Exosporium protein C comes from Paenibacillus, and the sequence used here may represent just one of its domains. The site in question was a surface made mostly of beta strands and edged by loops, with a mix of charged, polar and hydrophobic side chains.

The target sequence: MNKMSIQFLDMRISQDSVVDTPGINLVRSGAIFGDIGLQTSNVTPANASLVRVTLNAYVRLSVDVSVIVQNDVTFSVYRNNTLIFSTTYPGNINNTVTQYEMVGITAVDFPPASDVLTGQIQYTILASAIRTATLGARSFSGIAVAGNG

The starting design, a 93-residue minibinder: MKEKIYANAIAKVGDDEYEVRLRAEENSKGGYALFLLAARIDENGEAIFHSKWIKAKSISELSDEVIRKEIKKIEKKIGGKPFDLEIERELVN

Backbone model:
Amino acid sequence: MNKMSIQFLDMRISQDSVVDTPGINLVRSGAIFGDIGLQTSNVTPANASLVRVTLNAYVRLSVDVSVIVQNDVTFSVYRNNTLIFSTTYPGNINNTVTQYEMVGITAVDFPPASDVLTGQIQYTILASAIRTATLGARSFSGIAVAGNG
Amino acid sequence: MKEKIYANAIAKVGDDEYEVRLRAEENSKGGYALFLLAARIDENGEAIFHSKWIKAKSISELSDEVIRKEIKKIEKKIGGKPFDLEIERELVN
């Protein structure tokens, strides 16, 4: 009796902070705010090309006042060393007060069999900004499944 | 009882900063895998990663001394010394 076409492989959680304060400042190099290692070693070789990953992140962002320079904040998700998702929060140059945003990010991935067969896949999320911005509460999680569906 | 290990540091190489992160947790085979990551964002907004997986049969093989030795290897690879290293051990079920 087979009611499902999808096999659960793993779920991992990265939770750098559950509170907004103290936060971390994004400086010239940006900051990693989540990393997980999804374990894939239980996949049969025949299903190694049928893995799907869903990734979720939350971060509270604060962006300082700027009347001259737009302070964009870019969020990037990497599978191992490969960029798989990027999105930019555009800064706002006409605000007279610090802006606070509750940023939710969902990314999906279809890792190649060669990555799956290593037995684990690293996913990393990071933020970078041109000017000063701060990350508050922040978390990152992922689920890997295998199979047709 | 299972343990998770986290370590974080910053390493400066000239004007560049690497975020160095390390975590160890139980792998799917019942042992422990130590993952070490050093990453920075270049002037084009692209991340540069150096990473390594180290396996251990038990959490006791991942002493603070072993962790600091692995961090020292990444120092040589990136050309900078991590600082403000804090190693945290957390019990989980």

Every structure and binding effect described here was computed, and none was measured in a lab.

In the starting model, the binder's second strand supplied salt bridges, including those from Arg21 and Arg23 to the target's Asp35, while its third and fourth strands supplied mostly hydrophobic packing. Each step made one change to the parent sequence, meaning the best design up to that point.

The first step was p.Ser28Ala, and all told, this variant was predicted to bind about as well as the starting design. Alanine removed the hydroxyl through which this binder loop had hydrogen-bonded to the target's Ser41. That bond was apparently worth little, perhaps because water could replace it. The change was not kept.

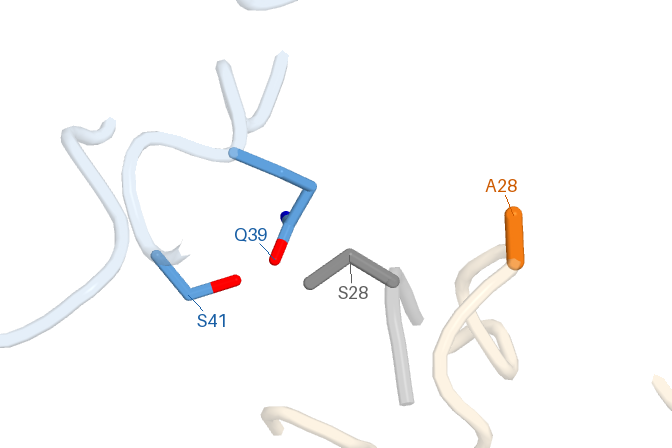
The p.Ser28Ala change near target Gln39 and Ser41, with the old side chain in gray, the new one in orange and target residues in blue. Each close-up shows one of several predicted models, with close polar atoms joined by dashes; only those that persist from model to model count as bonds in the text.

The p.Glu19Ser change, on the second strand, boosted predicted affinity. Glutamate had rested against the target's Ile32 and hydrogen-bonded to its backbone. Serine did both and also touched target Ala31. Elsewhere, binder Ile41 gained a backbone-to-backbone hydrogen bond with target Ser29, while binder Phe49 lost contact with target Thr124. A small, neutral side chain may have suited this hydrophobic spot because it kept the hydrogen bond without the cost of stripping water from a charge. This variant became the parent sequence.

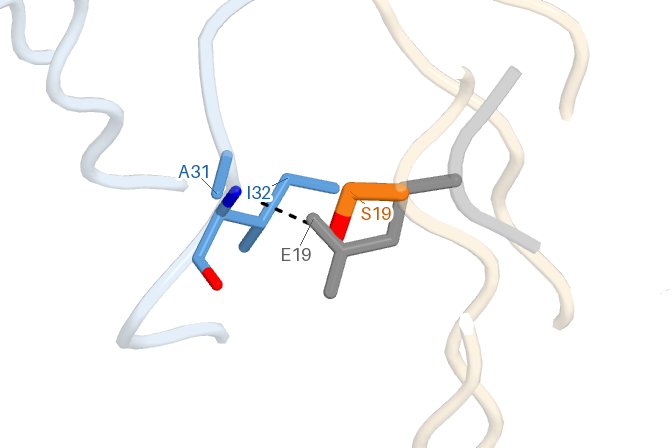
The p.Glu19Ser change beside target Ala31 and Ile32.

Next came p.Lys55Arg, probably indistinguishable from the parent sequence in modelled binding. Both side chains on this fourth-strand position were positive, and both only grazed the target's Gln120, so lysine stayed.

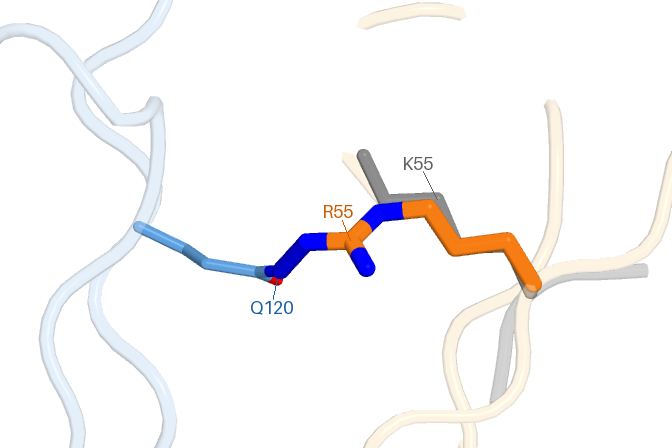
The p.Lys55Arg change near target Gln120.

Overall, the p.Ala47Ser variant was predicted to bind far more weakly. On the fourth strand, alanine had nestled against the target's Tyr78 and hydrogen-bonded to it through the binder's backbone. With serine, the binder could no longer be placed reliably on the target. Serine adds only a hydroxyl, which suggested that this spot had little tolerance for extra polarity or size.

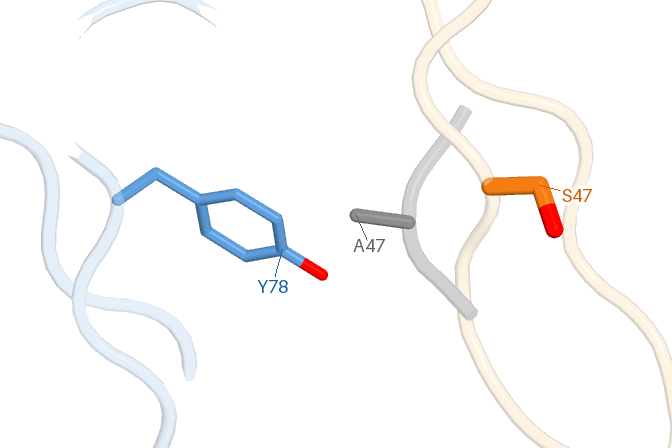
The p.Ala47Ser change beside target Tyr78.

The p.Arg40Trp change, on the third strand, severely compromised computed affinity. Old and new residues alike merely brushed the target's Ser29. Binder Ser19 lost its contact with target Ala31 and binder Phe49 regained target Thr124, but these small shifts did not explain so large a drop.

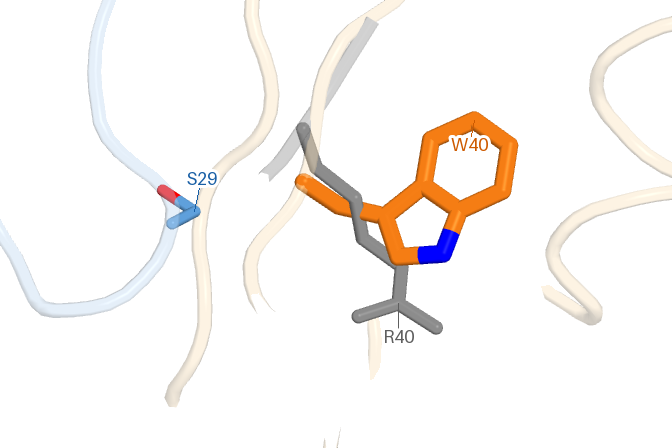
The p.Arg40Trp change near target Ser29.

For p.Asp15Lys, the prediction was binding much like that of the parent sequence. This loop position had made a backbone hydrogen bond to target Arg28 in the starting model, but now neither aspartate nor lysine held a lasting contact. New packing elsewhere, of binder Leu37 on target Thr124 and binder Trp53 on target Gln122, brought no clear benefit, and aspartate stayed.

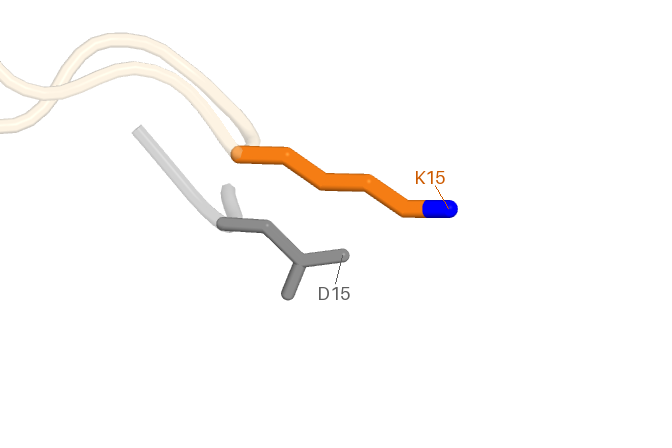
The p.Asp15Lys change, with no target residue close enough to draw.

All told, the p.Ala47Phe variant was expected to bind much more weakly. Alanine's fit against target Tyr78 gave way to a complex with no dependable arrangement. Phenylalanine is hydrophobic and can stack with tyrosine, but there may have been no room for its ring.

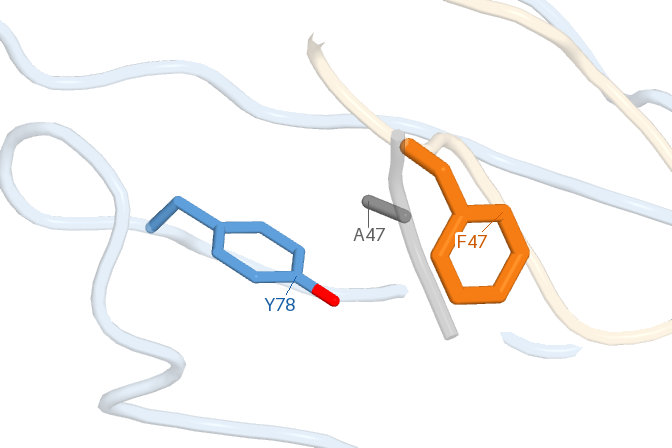
The p.Ala47Phe variant laid onto the parent's pose, beside target Tyr78.

The p.Ala47Lys change sharply reduced predicted affinity. With a long, charged side chain replacing the methyl group next to target Tyr78, the model again found no convincing placement. Polar, aromatic and charged replacements had now all failed, so the likeliest reading was that the position needed something both small and nonpolar. Alanine remained.

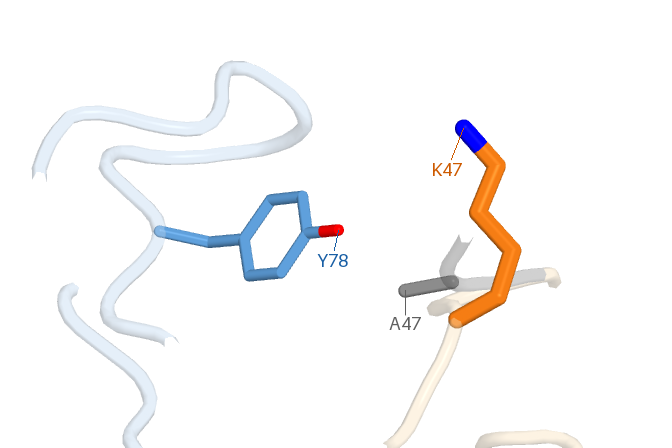
The p.Ala47Lys variant overlaid on the parent's pose, with target Tyr78.

One residue along the strand, p.Glu46Gln was probably level with the parent sequence in computed binding. Glutamate had only skimmed target Tyr78, and glutamine made no persistent contact. Hydrogen bonds from binder Arg21 to the target's Ile32 backbone and from binder Ser28 to target Ser41 disappeared at no evident cost. The change was set aside.

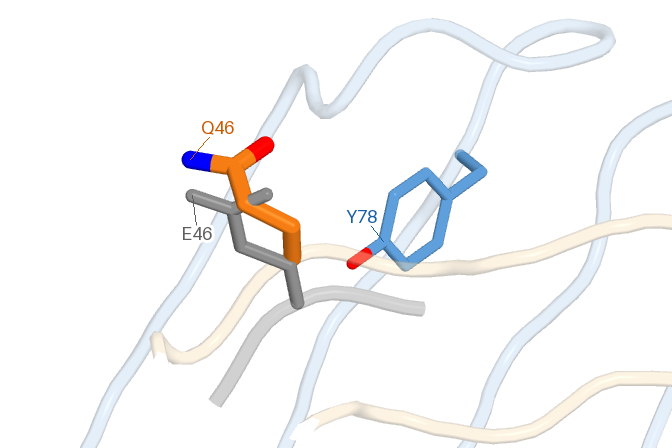
The p.Glu46Gln change near target Tyr78.

On balance, the p.Asp16His variant was predicted to bind no differently. This second-strand position lay at the fringe of the interface, where either residue scarcely reached target Ser29. Binder Arg23 stopped packing against target Asp35, and the parent sequence stood.

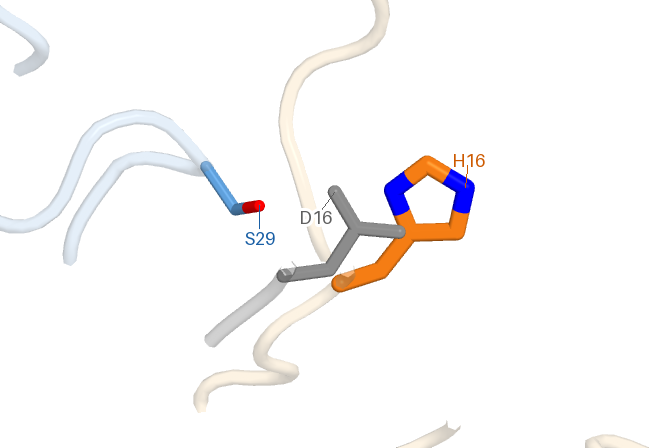
The binder's p.Asp16His change near target Ser29.

The p.Glu75Leu change spared predicted affinity without improving it. It sat on the binder's first helix, where neither residue engaged the target steadily, so the added hydrophobic surface had no evident partner there. Binder Phe49 picked up target Thr124, but the change was not carried forward.

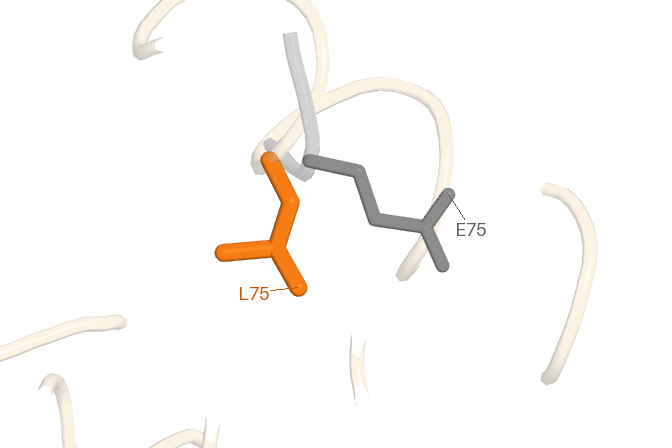
The p.Glu75Leu change, with no target residue within drawing range.

The next step, p.Lys29Thr, looked indistinguishable from the parent sequence in the prediction. Both loop residues made only glancing contact with target Ser41, suggesting that lysine's length and charge contributed little. Lysine was left in place.

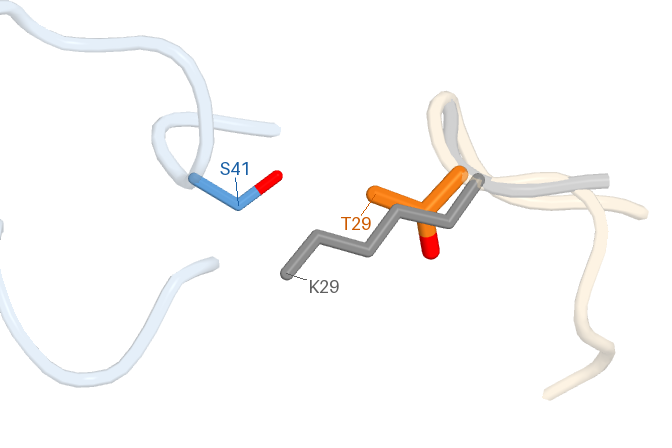
The p.Lys29Thr change near target Ser41.

All told, the p.Ile41Tyr variant was modelled as binding about equally well. On the third strand, isoleucine had packed against target Ser29 and Leu126, with a backbone hydrogen bond to Ser29. Tyrosine kept all this, spread onto the target's Gly30, Ser76, Ala127 and Ser128, and hydrogen-bonded to Ser76 and the Leu126 backbone. Meanwhile, binder Arg21 lost its bond to the target's Ile32 backbone. That loss, or the cost of burying a hydroxyl, may have offset the gains. More contacts did not make a better design, and isoleucine stayed.

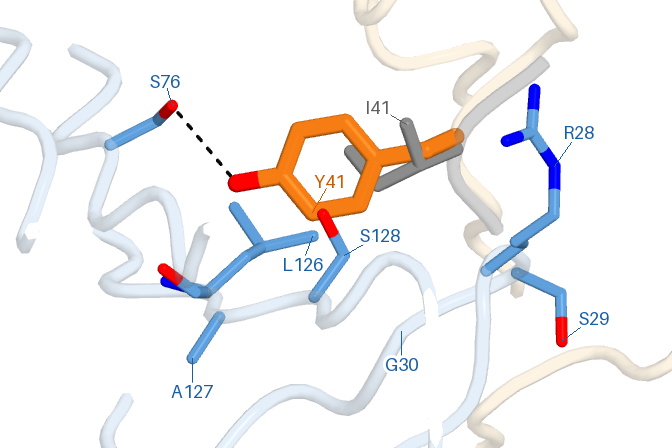
The p.Ile41Tyr change among target residues including Ser29, Gly30, Ser76, Leu126 and Ser128.

The p.Asp16Asn change left computed affinity about where it was and was not adopted. Asparagine, like aspartate, hardly met target Ser29, and binder Arg21 lost its bond to the target's Ile32 backbone. Together with the histidine result, this suggested that the binder needed no negative charge here.

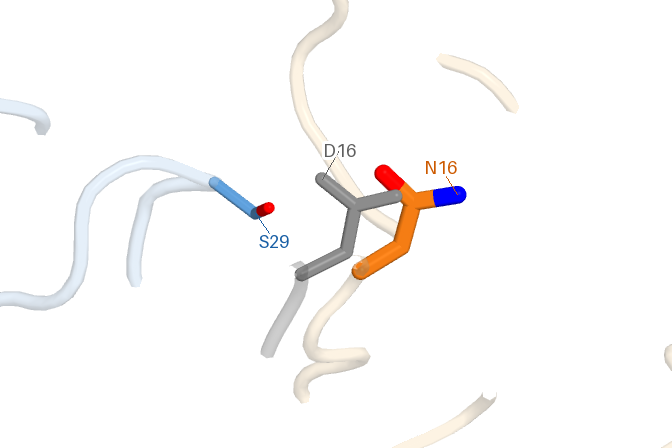
The binder's p.Asp16Asn change near target Ser29.

With p.Phe49Asp, predicted binding was far looser than for the parent sequence. This fourth-strand ring had lain against the target's Tyr78 and Asn81, and without it no trustworthy bound arrangement emerged. Aspartate probably did double damage by removing a broad nonpolar surface and putting a charge beside the target's aromatic ring.

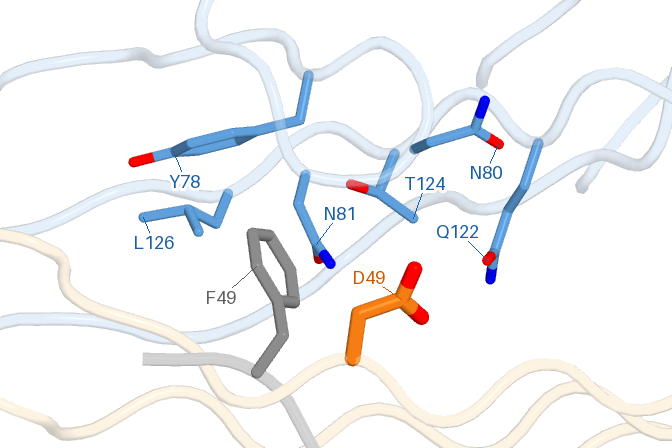
The p.Phe49Asp change with target Tyr78, Asn80, Asn81, Gln122, Thr124 and Leu126.

Overall, the p.Glu26Ser variant was expected to bind no differently. This second-strand residue hydrogen-bonded to target Arg12 through its own backbone, which serine could do too. Binder Asn27, Lys29 and Trp53 gained packing on target Gln39, Ser41 and Gln122, respectively, while binder Arg23 lost packing on target Asp35. Glutamate was retained.

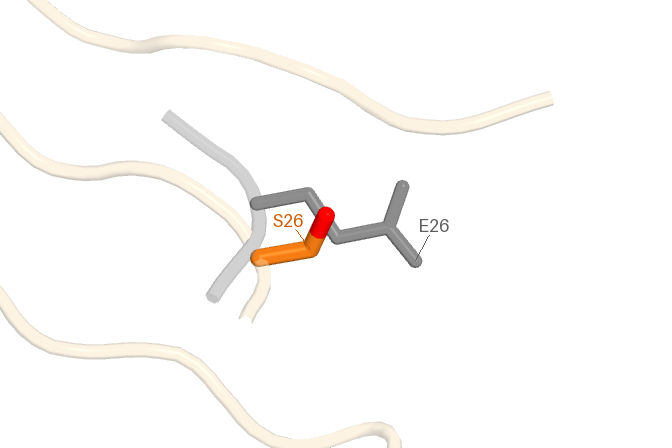
The p.Glu26Ser change, with no target residue near enough to be drawn.

The p.Glu25His change, also on the second strand, raised predicted affinity. Glutamate had formed a salt bridge with the target's Arg12. Histidine gave that up, instead packing against target Arg12, Gly37 and Gln39 and hydrogen-bonding to the Gly37 backbone. Glycine has no side chain to shield its backbone, so a flat, polar ring may have fitted there well enough to outweigh the lost charge pair.

Binder Asn27 and Trp53 also gained packing on target Gln39 and Gln122, and binder Arg23 lost packing on target Asp35. Those same shifts had brought no benefit in the previous step, which pointed to histidine's own contacts as the cause. This variant became the parent sequence.

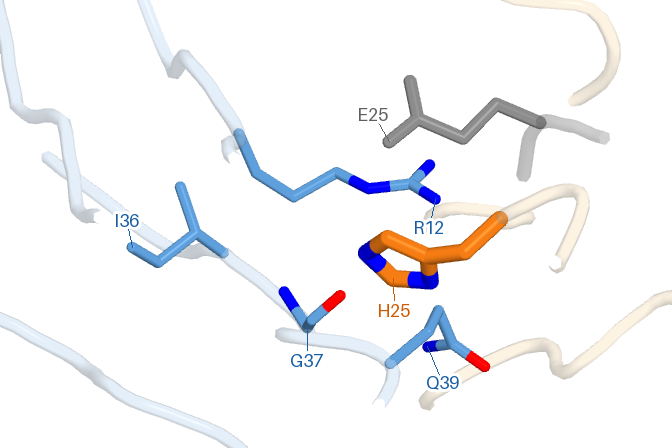
The p.Glu25His change with target Arg12, Ile36, Gly37 and Gln39.

Then came p.Trp53Phe, predicted to be looser than the new parent sequence. On the fourth strand, tryptophan had covered target Gly37, Gln120 and Gln122, whereas phenylalanine reached only the glutamines. Binder Arg21 gained a hydrogen bond to target Ser14, but binder Asn27 lost contact with target Gln39 and binder Ala47 lost its backbone bond to target Tyr78. The larger ring probably helped seat the wider interface, and tryptophan stayed.

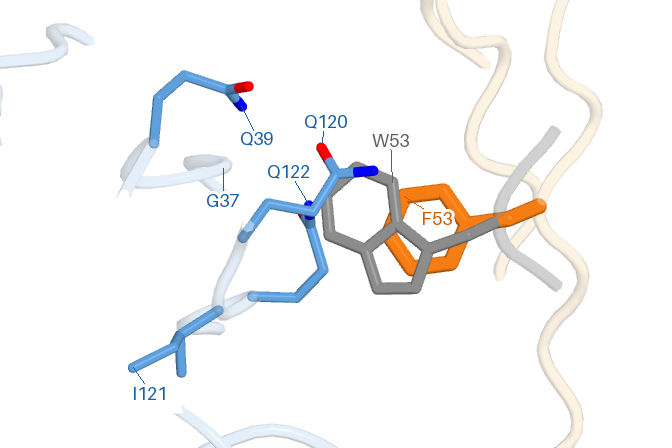
The p.Trp53Phe change with target Gly37, Gln39, Gln120, Ile121 and Gln122.

The best design overall carried p.Glu19Ser and p.Glu25His. It was predicted to bind far better than the starting design, with a confidently modelled interface.

Its sequence: MKEKIYANAIAKVGDDEYSVRLRAHENSKGGYALFLLAARIDENGEAIFHSKWIKAKSISELSDEVIRKEIKKIEKKIGGKPFDLEIERELVN

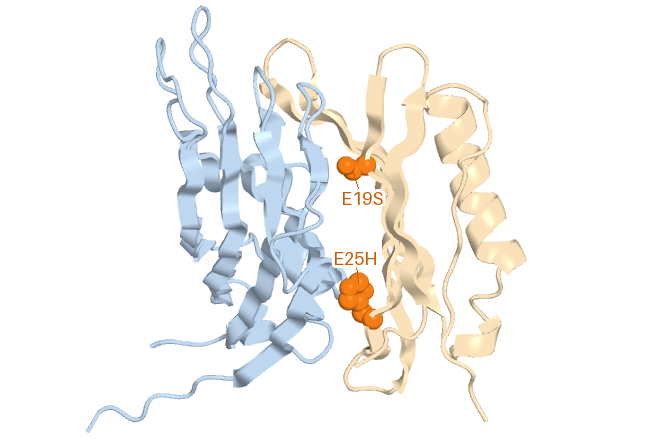
The whole final complex, with the target in pale blue, the binder in pale orange and the side chains that differ from the start as orange spheres.

For this target, the predictions favored a binder whose strands carried the interface. On the second strand, that meant a small, neutral hydrogen-bonding residue at position 19 against target Ile32, and a polar ring at position 25 against target Gly37. Between them, binder Arg21 and Arg23 paired with target Asp35, and Arg21 also with target Asp16, although neither arginine was tested by substitution. On the third strand, position 41 accepted either isoleucine or tyrosine.

On the fourth strand, the predictions favored tiny, nonpolar Ala47 and aromatic Phe49 against the target's Tyr78, along with the full tryptophan ring at position 53. They argued against added bulk or polarity at binder position 47, a negative charge at 49, a smaller ring at 53 and, for unclear reasons, tryptophan at 40. The changes tried in the binder's loops and helix offered no predicted gain.